The binder covers a patch of a PqqD family protein from Lachnospiraceae where a short strand and the loop leading into it lie beside a helix. The strand offers backbone hydrogen bonding groups, while the helix and nearby loops mix aromatic, aliphatic and acidic side chains.

Target sequence: MERDEKSSVTLSSSETQEHLPEGTKEENVRVFRANPNFLLREVAGESVLVPVGEAGMFENSVISLNETCSFLWKLFQEPRSAEDVIAEARKEYSDPDGEMEQGIKDFIREYLQYGLLKEE

The binder is a nanobody (VHH) of 120 residues, starting from: QGQLVESGGGLVQPGGSLRLSCADAGDTSGVIYMAWYRQAPGKERELVAKIYSDGSIEYADFVKGRFTISRDNAKSTLYLQMNSLKPEDTAMYYCARYQGIGYLIIRTYWGQGTRVTVSA

Structure prediction before any mutation:
């Protein structure tokens, strides 16, 4: 099944240029997790995020997730890098247009912007 | 949620009819669809009908032609005409508005509901 991959973004490490050796890359890898103030629930066959704490602009509403966004949200229940999530997504979905990596980066950027993900 | 107000529920005999209304005072920019859901005591909330911004409509299988969703854009009001009511239709009925925010986020509002009781 084809996924809704809409825009492009480049994930970059936080700026530690001197850690070019492979071992130091992991120490500077950006890691994200789902904001614990939102819980994933299934309502009427749809995935929704329900505010259970400070929700900012999402007070008195829920966030409806399509299948792709729900899958990514579940992965971010634990702290993960973009690369970890891309690897997991490849196990579950085909990527015939080569857009999966950029779609995941777009998800991270937008969800950070709106406070749905937090950087660790 | 103070932006969606349902009305028109009540007590009705099997075979009867009710018309539910949902007054939507909120900003409708970015609306993807509006919907009616219902929730019987002790059960999960379930979709009844959706109407998309382009006018296309989806009904749950159990509706079987008995219900009609419609929208009056000039009055910002969503309707559900319910005919041939059965005891199984007894539930709280909720309207919902789905709005896109950003590229991937759908913010959803729910009303407080209106009760429909169909008793023999």
């Amino acid at each position: 099944m084809e996924r809704d991959e809409k825009s492009s973004v480049t994930l970059s490490s936080s700026e530690t240029q001197e850690h070019l050796p492979e071992g130091t890359k992991e120490e500077n890898v950006r890691v994200f997790r789902a904001n614990p103030n939102f819980l994933l629930r299934e309502v009427a066959g749809e995935s929704v995020l329900v505010p259970v704490g400070e929700a900012g602009m999402f007070e008195n509403s829920v966030i409806s997730l399509n299948e792709t966004c729900s899958f990514l949200w579940k992965l971010f229940q634990e702290p993960r890098s973009a690369e970890d999530v891309i690897a997991e997504a490849r196990k579950e979905y085909s990527d015939p247009d080569g857009e999966m990596e950029q779609g995941i980066k777009d998800f991270i950027r937008e969800y950070l912007q709106y406070g749905l993900l937090k950087e660790e | 949620q103070g932006q969606l107000v349902e009305s028109g529920g009540g007590l009705v005999q099997p075979g009867g009819s009710l018309r539910l209304s949902c007054a939507d005072a909120g900003d409708t920019s970015g609306v993807i669809y509006m919907a009616w859901y219902r929730q019987a005591p002790g059960k999960e909330r379930e979709l009844v009908a959706k109407i998309y911004s382009d006018g296309s409509i989806e009904y749950a299988d159990f509706v079987k032609g008995r219900f009609t969703i419609s929208r009056d854009n000039a009055k910002s009001t969503l309707y559900l005409q319910m005919n041939s009511l059965k005891p199984e239709d007894t539930a709280m009925y909720y309207c919902a508005r789905y709005q896109g925010i950003g590229y991937l986020i759908i913010r959803t509002y729910w009303g407080q509901g209106t009760r429909v009781t169909v008793s023999a």

Residues are numbered sequentially along each chain, not by an antibody scheme. Every structure here is generated by a model, and every effect on binding is predicted from those structures rather than measured. Each variant makes one replacement in the incumbent, the best design so far, and is compared with it.

## Variant 1: Y98F

Problem: Is complex formation predicted to be favoured or disfavoured by Y98F, in CDR3?

Solution: Disfavoured, so the starting design stays. Phenylalanine keeps the ring of binder Tyr98 but lacks its hydroxyl. Neither design can be placed reliably on the target, so no particular contact explains the decline.

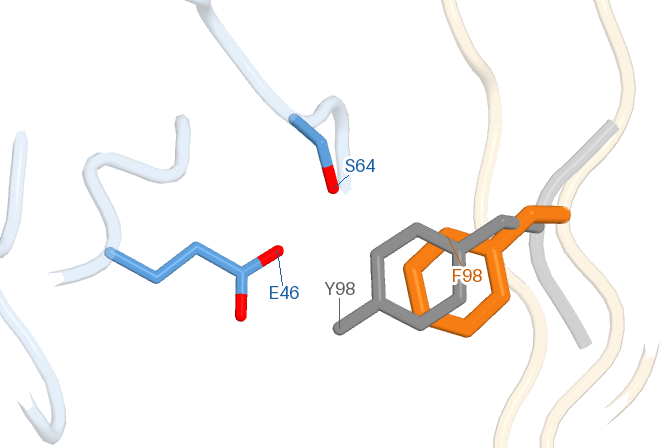
Y98F near target Glu46 and Ser64, with the old side chain gray, the new one orange and target residues blue. Throughout, dashed lines are the polar contacts of just the one model drawn; the text goes by what most predictions agree on, which may be fewer bonds.

## Variant 2: I105R

Problem: In predicted binding, is the CDR3 variant I105R an improvement or a regression?

Solution: A regression, and binder Ile105 stays. A branched hydrocarbon gives way to a long, charged side chain. With both complexes uncertain, the effects of size and charge cannot be told apart.

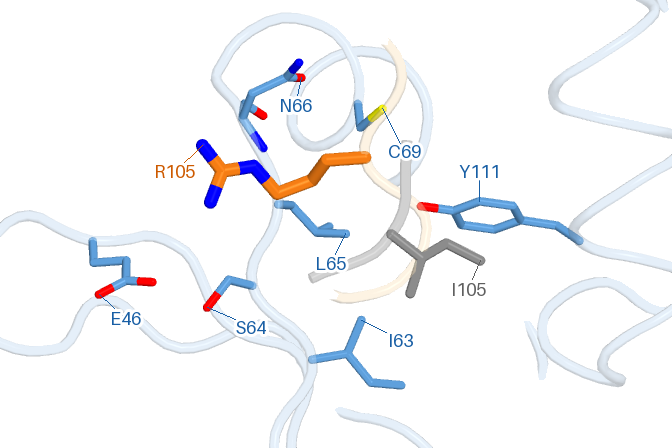
I105R with target residues including Glu46, Ile63, Ser64 and Tyr111.

## Variant 3: G102Y

Problem: Suppose we drop G102Y from the panel. Do we miss a better predicted binder?

Solution: No, computed binding declines, so it can go. Tyrosine adds bulk to CDR3 and removes the backbone freedom of glycine. Either might matter, but neither design has a dependable docking arrangement to inspect.

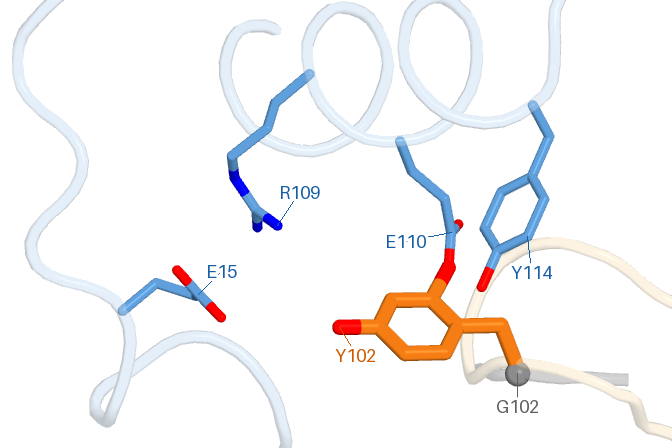
G102Y with target Glu15, Arg109, Glu110 and Tyr114.

## Variant 4: Y103T

Problem: Does Y103T, in CDR3, favour or disfavour the modelled complex?

Solution: It favours it greatly, and this variant becomes the incumbent. With Tyr103 the binder has no well-defined position. With Thr103 it settles onto the target, hydrogen bonding to Glu110 of the helix through both backbone and side chain. Threonine holds its hydroxyl close to the main chain, which plausibly lets both groups reach one carboxylate.

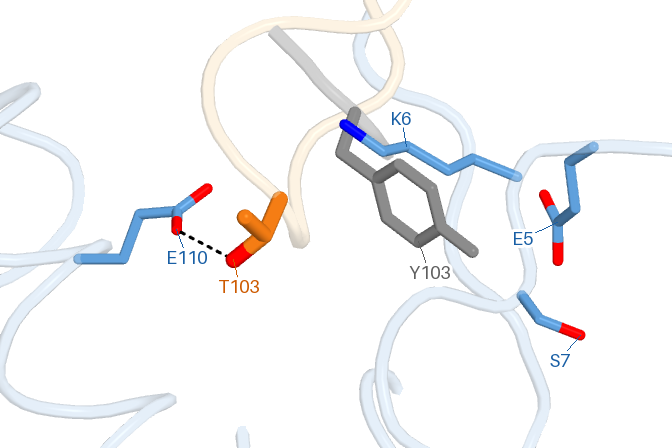
Y103T with target Glu5, Lys6, Ser7 and Glu110.

## Variant 5: I32Y

Problem: Against this new incumbent, is I32Y an improvement or a regression in expected binding?

Solution: A large regression, so Ile32 remains. This CDR1 residue rests against Lys6 in a target loop, whereas the tyrosine variant has no reliable placement. Lysine's hydrocarbon stem can suit an aliphatic neighbour, and a broad ring may fit less well.

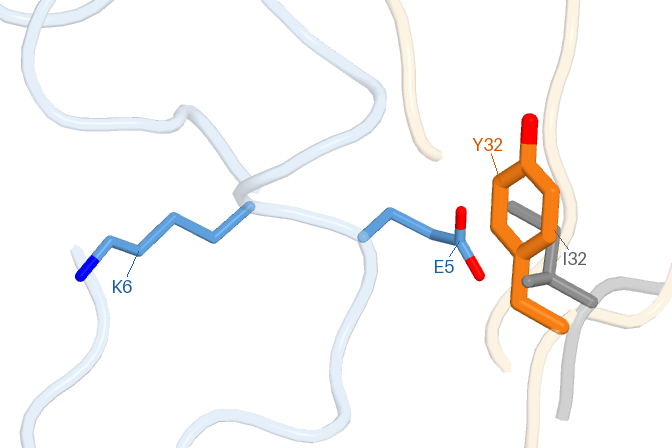
I32Y beside target Glu5 and Lys6.

## Variant 6: D54Q

Problem: Would leaving out D54Q mean overlooking a stronger predicted binder?

Solution: No, it is computed to bind about the same, and the incumbent stands. Neither aspartate nor glutamine at this CDR2 position keeps a lasting contact with the target, which probably explains why removing the charge matters so little.

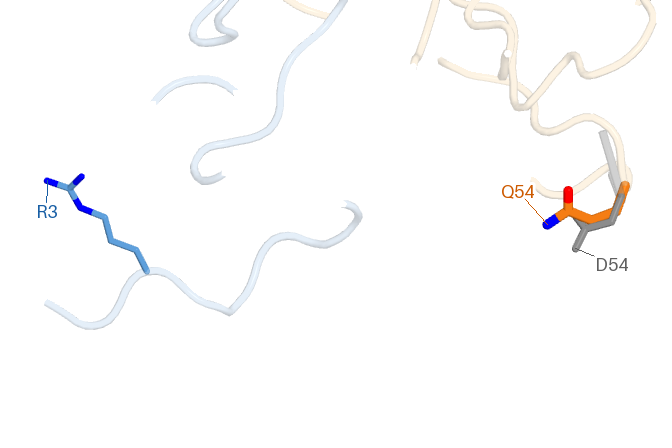
D54Q with target Arg3.

## Variant 7: I105V

Problem: Should we expect I105V to favour or disfavour complex formation?

Solution: To disfavour it strongly, so isoleucine is retained. Binder Ile105 nestles among target Phe58, Glu110, Tyr111, Tyr114 and Leu116, and its backbone hydrogen bonds to Glu110. Valine is just one carbon smaller, yet the binder's position becomes uncertain. This mostly hydrophobic pocket seems to need filling closely.

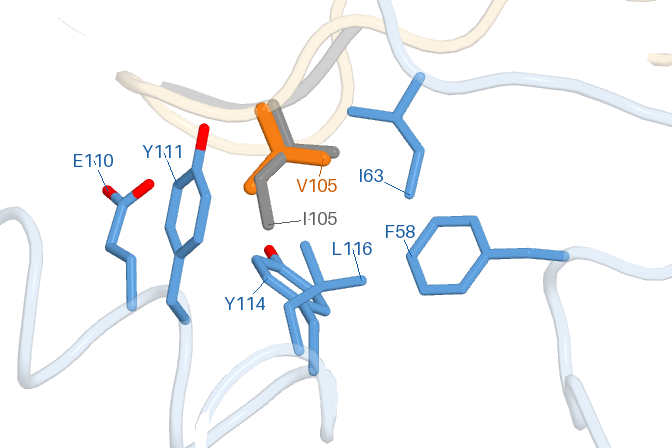
I105V among target Phe58, Ile63, Glu110, Tyr111, Tyr114 and Leu116.

## Variant 8: T108S

Problem: For modelled binding, is T108S a step forward or a step back?

Solution: A step back, and Thr108 stays. This CDR3 residue pairs its backbone with target Val62, packs against that residue and hydrogen bonds to target Ser64. Serine preserves only the backbone pairing. Threonine's methyl group probably supplies the packing and helps orient the hydroxyl.

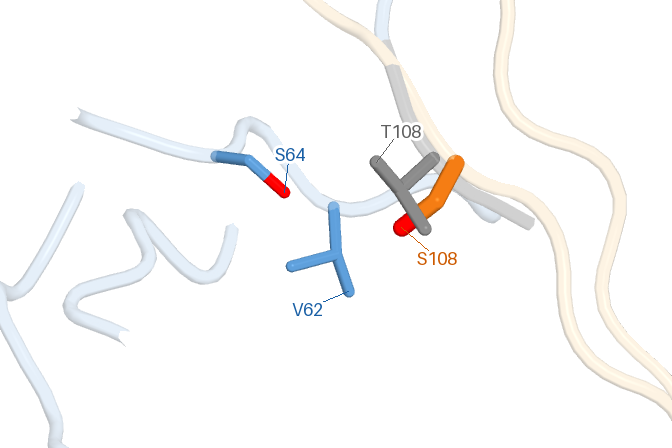
T108S beside target Val62 and Ser64.

## Variant 9: Y52F

Problem: If Y52F comes off the panel, is a better predicted binder lost?

Solution: No, expected binding falls steeply, so it is dropped. Tyr52 in CDR2 lies against target Arg3, and without its hydroxyl the complex is no longer well defined. The incumbent shows no hydrogen bond from that hydroxyl to the target, so the contacts leave the size of the loss unexplained.

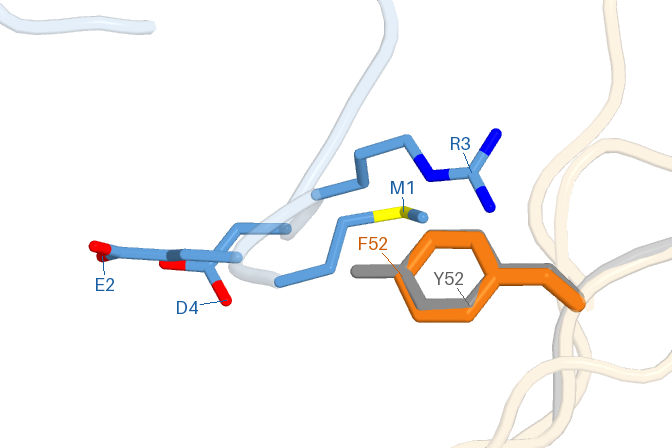
Y52F, laid onto the earlier design's pose, with target Met1, Glu2, Arg3 and Asp4.

## Variant 10: I32E

Problem: Is association with the target computed to be favoured or disfavoured by I32E?

Solution: Heavily disfavoured, and the incumbent holds. Glutamate might seem a natural partner for target Lys6, but it only grazes the residue that binder Ile32 packs against, and no salt bridge appears. The replacement apparently gives up nonpolar contact for a charge that earns nothing.

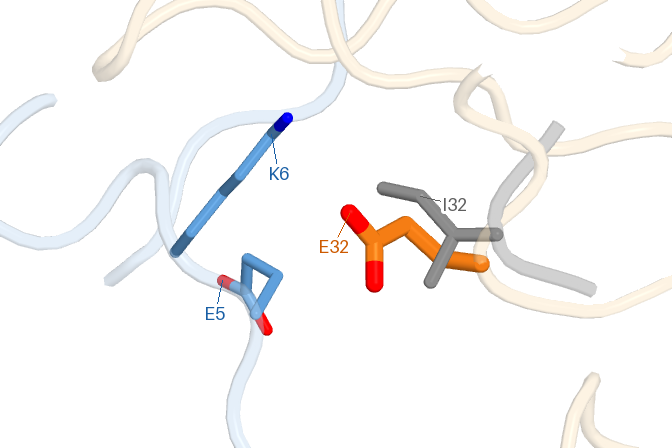
I32E beside target Glu5 and Lys6.

## Variant 11: R107K

Problem: Is R107K, in CDR3, an improvement or a regression in predicted binding?

Solution: A severe regression, so arginine stays. Binder Arg107 hydrogen bonds to the backbone of target Met57 and leans on Phe58 and Ser61. With lysine the binder shifts, and the new residue merely brushes target Ser61, Val62 and Ser64. Since the charge is conserved, arginine's reach and flat guanidinium group are the likely difference.

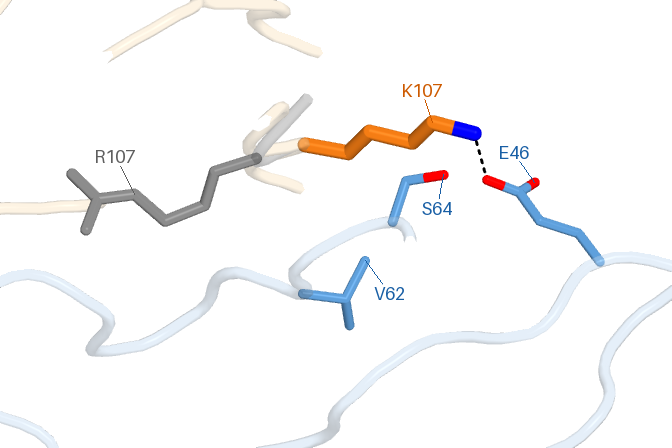
R107K, with the old binder laid onto the new pose, near target Glu46, Val62 and Ser64.

## Variant 12: I32F

Problem: Would skipping I32F cost us a better predicted binder?

Solution: No, modelled binding is far weaker, and Ile32 stays. Its packing against target Lys6 gives way to an uncertain complex. Tyrosine, glutamate and phenylalanine all fare much worse here, suggesting that this CDR1 position needs a compact aliphatic shape as well as hydrophobicity.

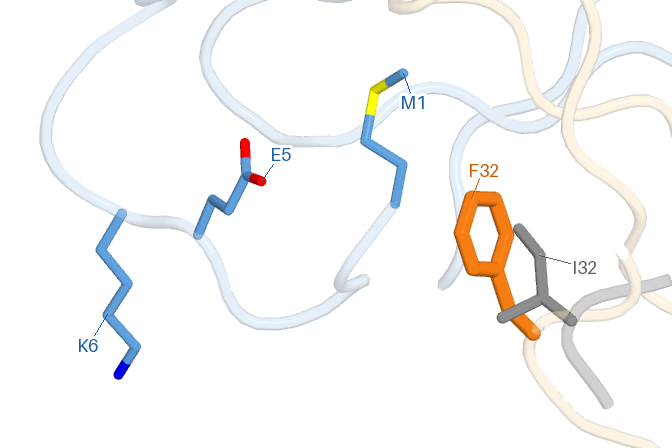
I32F with target Met1, Glu5 and Lys6.

## Variant 13: T103W

Problem: Does T103W favour or disfavour complex formation in the prediction?

Solution: It disfavours it, so Thr103 is kept. Tryptophan retains the backbone hydrogen bond to target Glu110 but loses the one from the side chain. Binder Ile105 also loses its backbone bond to that glutamate. With tyrosine and tryptophan both behind threonine, a small hydroxyl-bearing residue appears to suit this spot better than a large ring.

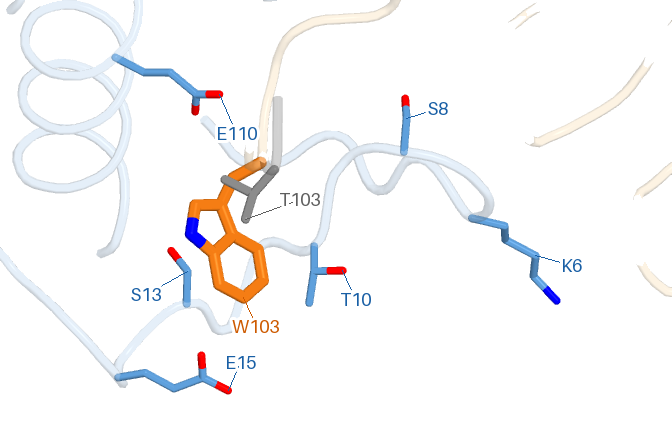
T103W with target residues including Lys6, Ser8, Glu15 and Glu110.

## Variant 14: I106F

Problem: In computed binding, is I106F an improvement or a regression over the incumbent?

Solution: An improvement, carried forward alongside Y103T. Both CDR3 residues pair their backbone with target Ser64, but isoleucine packs against Ser64 itself, while phenylalanine reaches target Glu5, Lys6 and Ser7.

Elsewhere, binder Ile105 gains contact with target Ile63, and framework Trp110 forms a backbone bond with target Asn60. Binder Tyr37 leaves target Ala44, and binder Tyr98 loses its hydrogen bond to target Glu46 and its packing against Ser64. The benefit may come from better seating along the strand as much as from the ring.

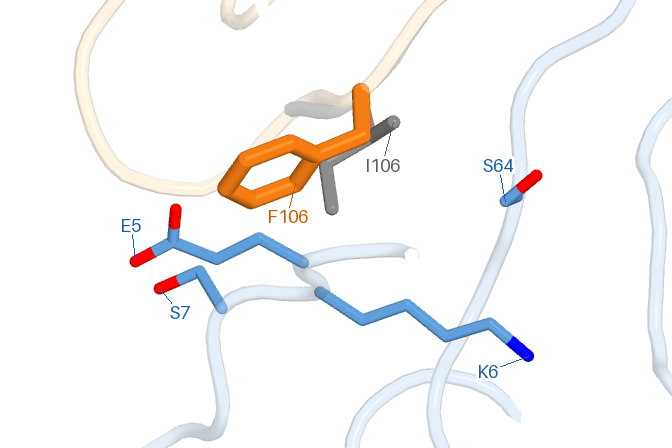
I106F with target Glu5, Lys6, Ser7 and Ser64.

## Variant 15: I105V with Phe106

Problem: With binder Phe106 in place, would dropping I105V mean missing a better predicted binder?

Solution: No, computed binding drops sharply, and Ile105 remains. Valine still meets target Phe58, Glu110, Tyr111, Tyr114 and Leu116, and even adds a backbone bond to Glu110, but it no longer reaches Ile63. The extra hydrogen bond apparently cannot make up for a less completely filled pocket.

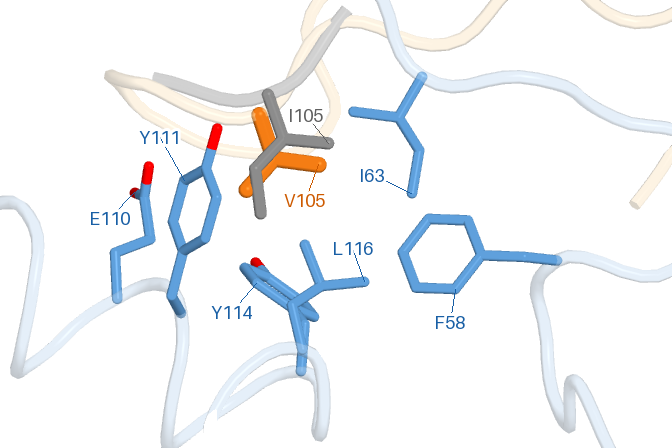
I105V among target Phe58, Ile63, Glu110, Tyr111, Tyr114 and Leu116.

## Variant 16: Y109L

Problem: Is the modelled complex favoured or disfavoured by Y109L, at the end of CDR3?

Solution: Favoured, and Leu109 joins the incumbent. Leucine rests against target Asn60, as tyrosine does. Meanwhile binder Arg107 gains a hydrogen bond to target Ser61, and binder Ile105 stops packing against target Glu110. The smaller side chain may let the loop settle differently, although its own contact does not explain the gain.

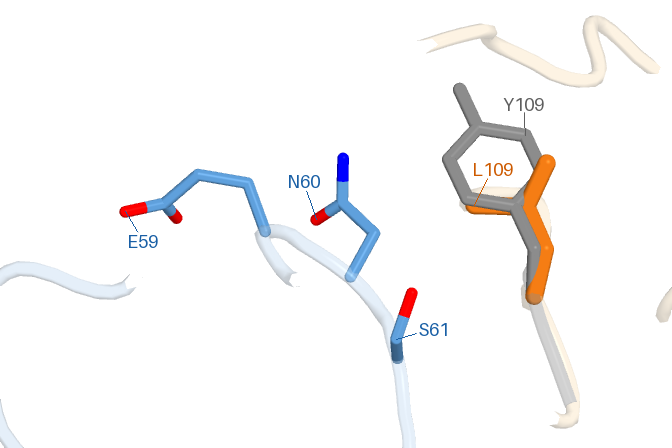
Y109L beside target Glu59, Asn60 and Ser61.

## Variant 17: F106R

Problem: Does F106R advance or set back predicted binding?

Solution: Neither; it performs on par, so Phe106 stays. In this incumbent, the phenylalanine's only steady contact is its backbone bond with target Ser64. Arginine keeps that, packs against target Asp4, Lys6 and Ser7, and forms a salt bridge with Asp4. Binder Ser56 and Glu58 also engage target Arg3, and binder Tyr98 bonds to the backbone of target Glu5. The cost of stripping water from these groups and ordering the target's N-terminal stretch may cancel the benefit.

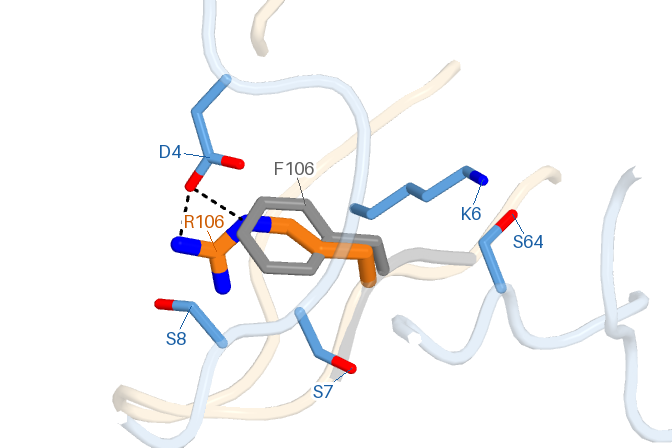
F106R with target Asp4, Lys6, Ser7, Ser8 and Ser64.

## Variant 18: I105V with Phe106 and Leu109

Problem: Now that the binder also carries Leu109, would omitting I105V forfeit a better predicted binder?

Solution: No, expected binding is again far poorer, and the incumbent stands. Binder Ile105 contacts target Phe58, Ile63, Tyr111, Tyr114 and Leu116. With valine the binder moves, and the residue trades that pocket for a backbone bond with target Ser64. Binder Leu104 leaves target Phe107 and Glu110 for Phe58 and Tyr111, while binder Thr103 packs against Glu110. This suggests that isoleucine helps hold the loop in register.

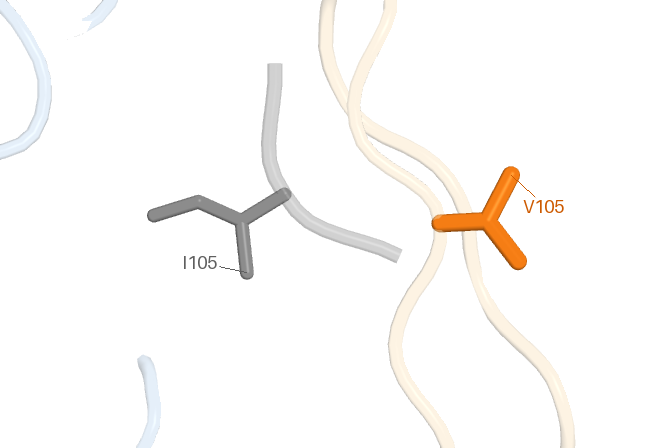
I105V, with the old binder laid onto the new pose and no target residue close enough to draw.

## Variant 19: F106P

Problem: Is F106P predicted to favour or disfavour complex formation?

Solution: To disfavour it greatly, so Phe106 is retained. Its backbone pairs with target Ser64, whereas the proline variant cannot be placed with confidence. Isoleucine, phenylalanine and arginine all support that pairing. Proline lacks an amide hydrogen and constrains the chain, so it probably disrupts the strand geometry.

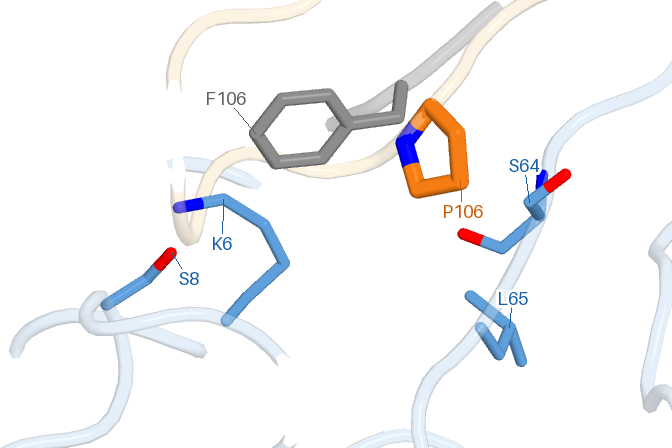
F106P, laid onto the earlier design's pose, with target Lys6, Ser8, Ser64 and Leu65.

## What this target wants

The best design in the series carries Y103T, I106F and Y109L. Its interface is modelled with confidence, and it is predicted to bind far better than the start.

Its sequence: QGQLVESGGGLVQPGGSLRLSCADAGDTSGVIYMAWYRQAPGKERELVAKIYSDGSIEYADFVKGRFTISRDNAKSTLYLQMNSLKPEDTAMYYCARYQGIGTLIFRTLWGQGTRVTVSA

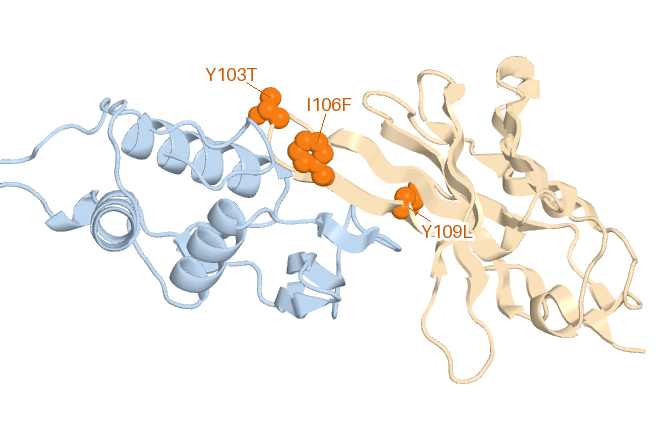
The whole final complex, with the target pale blue, the binder pale orange and the side chains introduced by Y103T, I106F and Y109L as orange spheres.

The predictions favour a CDR3 that runs along the target's strand while fitting side chains against its helix. Binder Phe106, Thr108 and framework Trp110 pair their backbones with target Ser64, Val62 and Asn60, respectively. Binder Ile105 fills the hydrophobic pocket, flanked by Leu104 against target Asp106, Phe107 and Glu110, and by Ile101 against target Met57 and Tyr114.

Around that core, the models prefer threonine at binder position 103 for hydrogen bonding to target Glu110, and arginine at 107 for reaching the target's Met57 backbone and Ser61. Threonine outperforms serine at binder position 108, and leucine outperforms tyrosine at 109. Position 106 accepts phenylalanine or arginine about equally, with the backbone pairing intact in both.

The predictions argue against shortening binder Ile105, which is very costly in every background tried, and against proline at 106, lysine at 107 or large rings at 103. They also favour keeping binder Ile32 and Tyr52, although neither is among the final interface's steady contacts. On this surface, a close fit and a well-paired backbone appear to count for more than additional polar contacts at the periphery.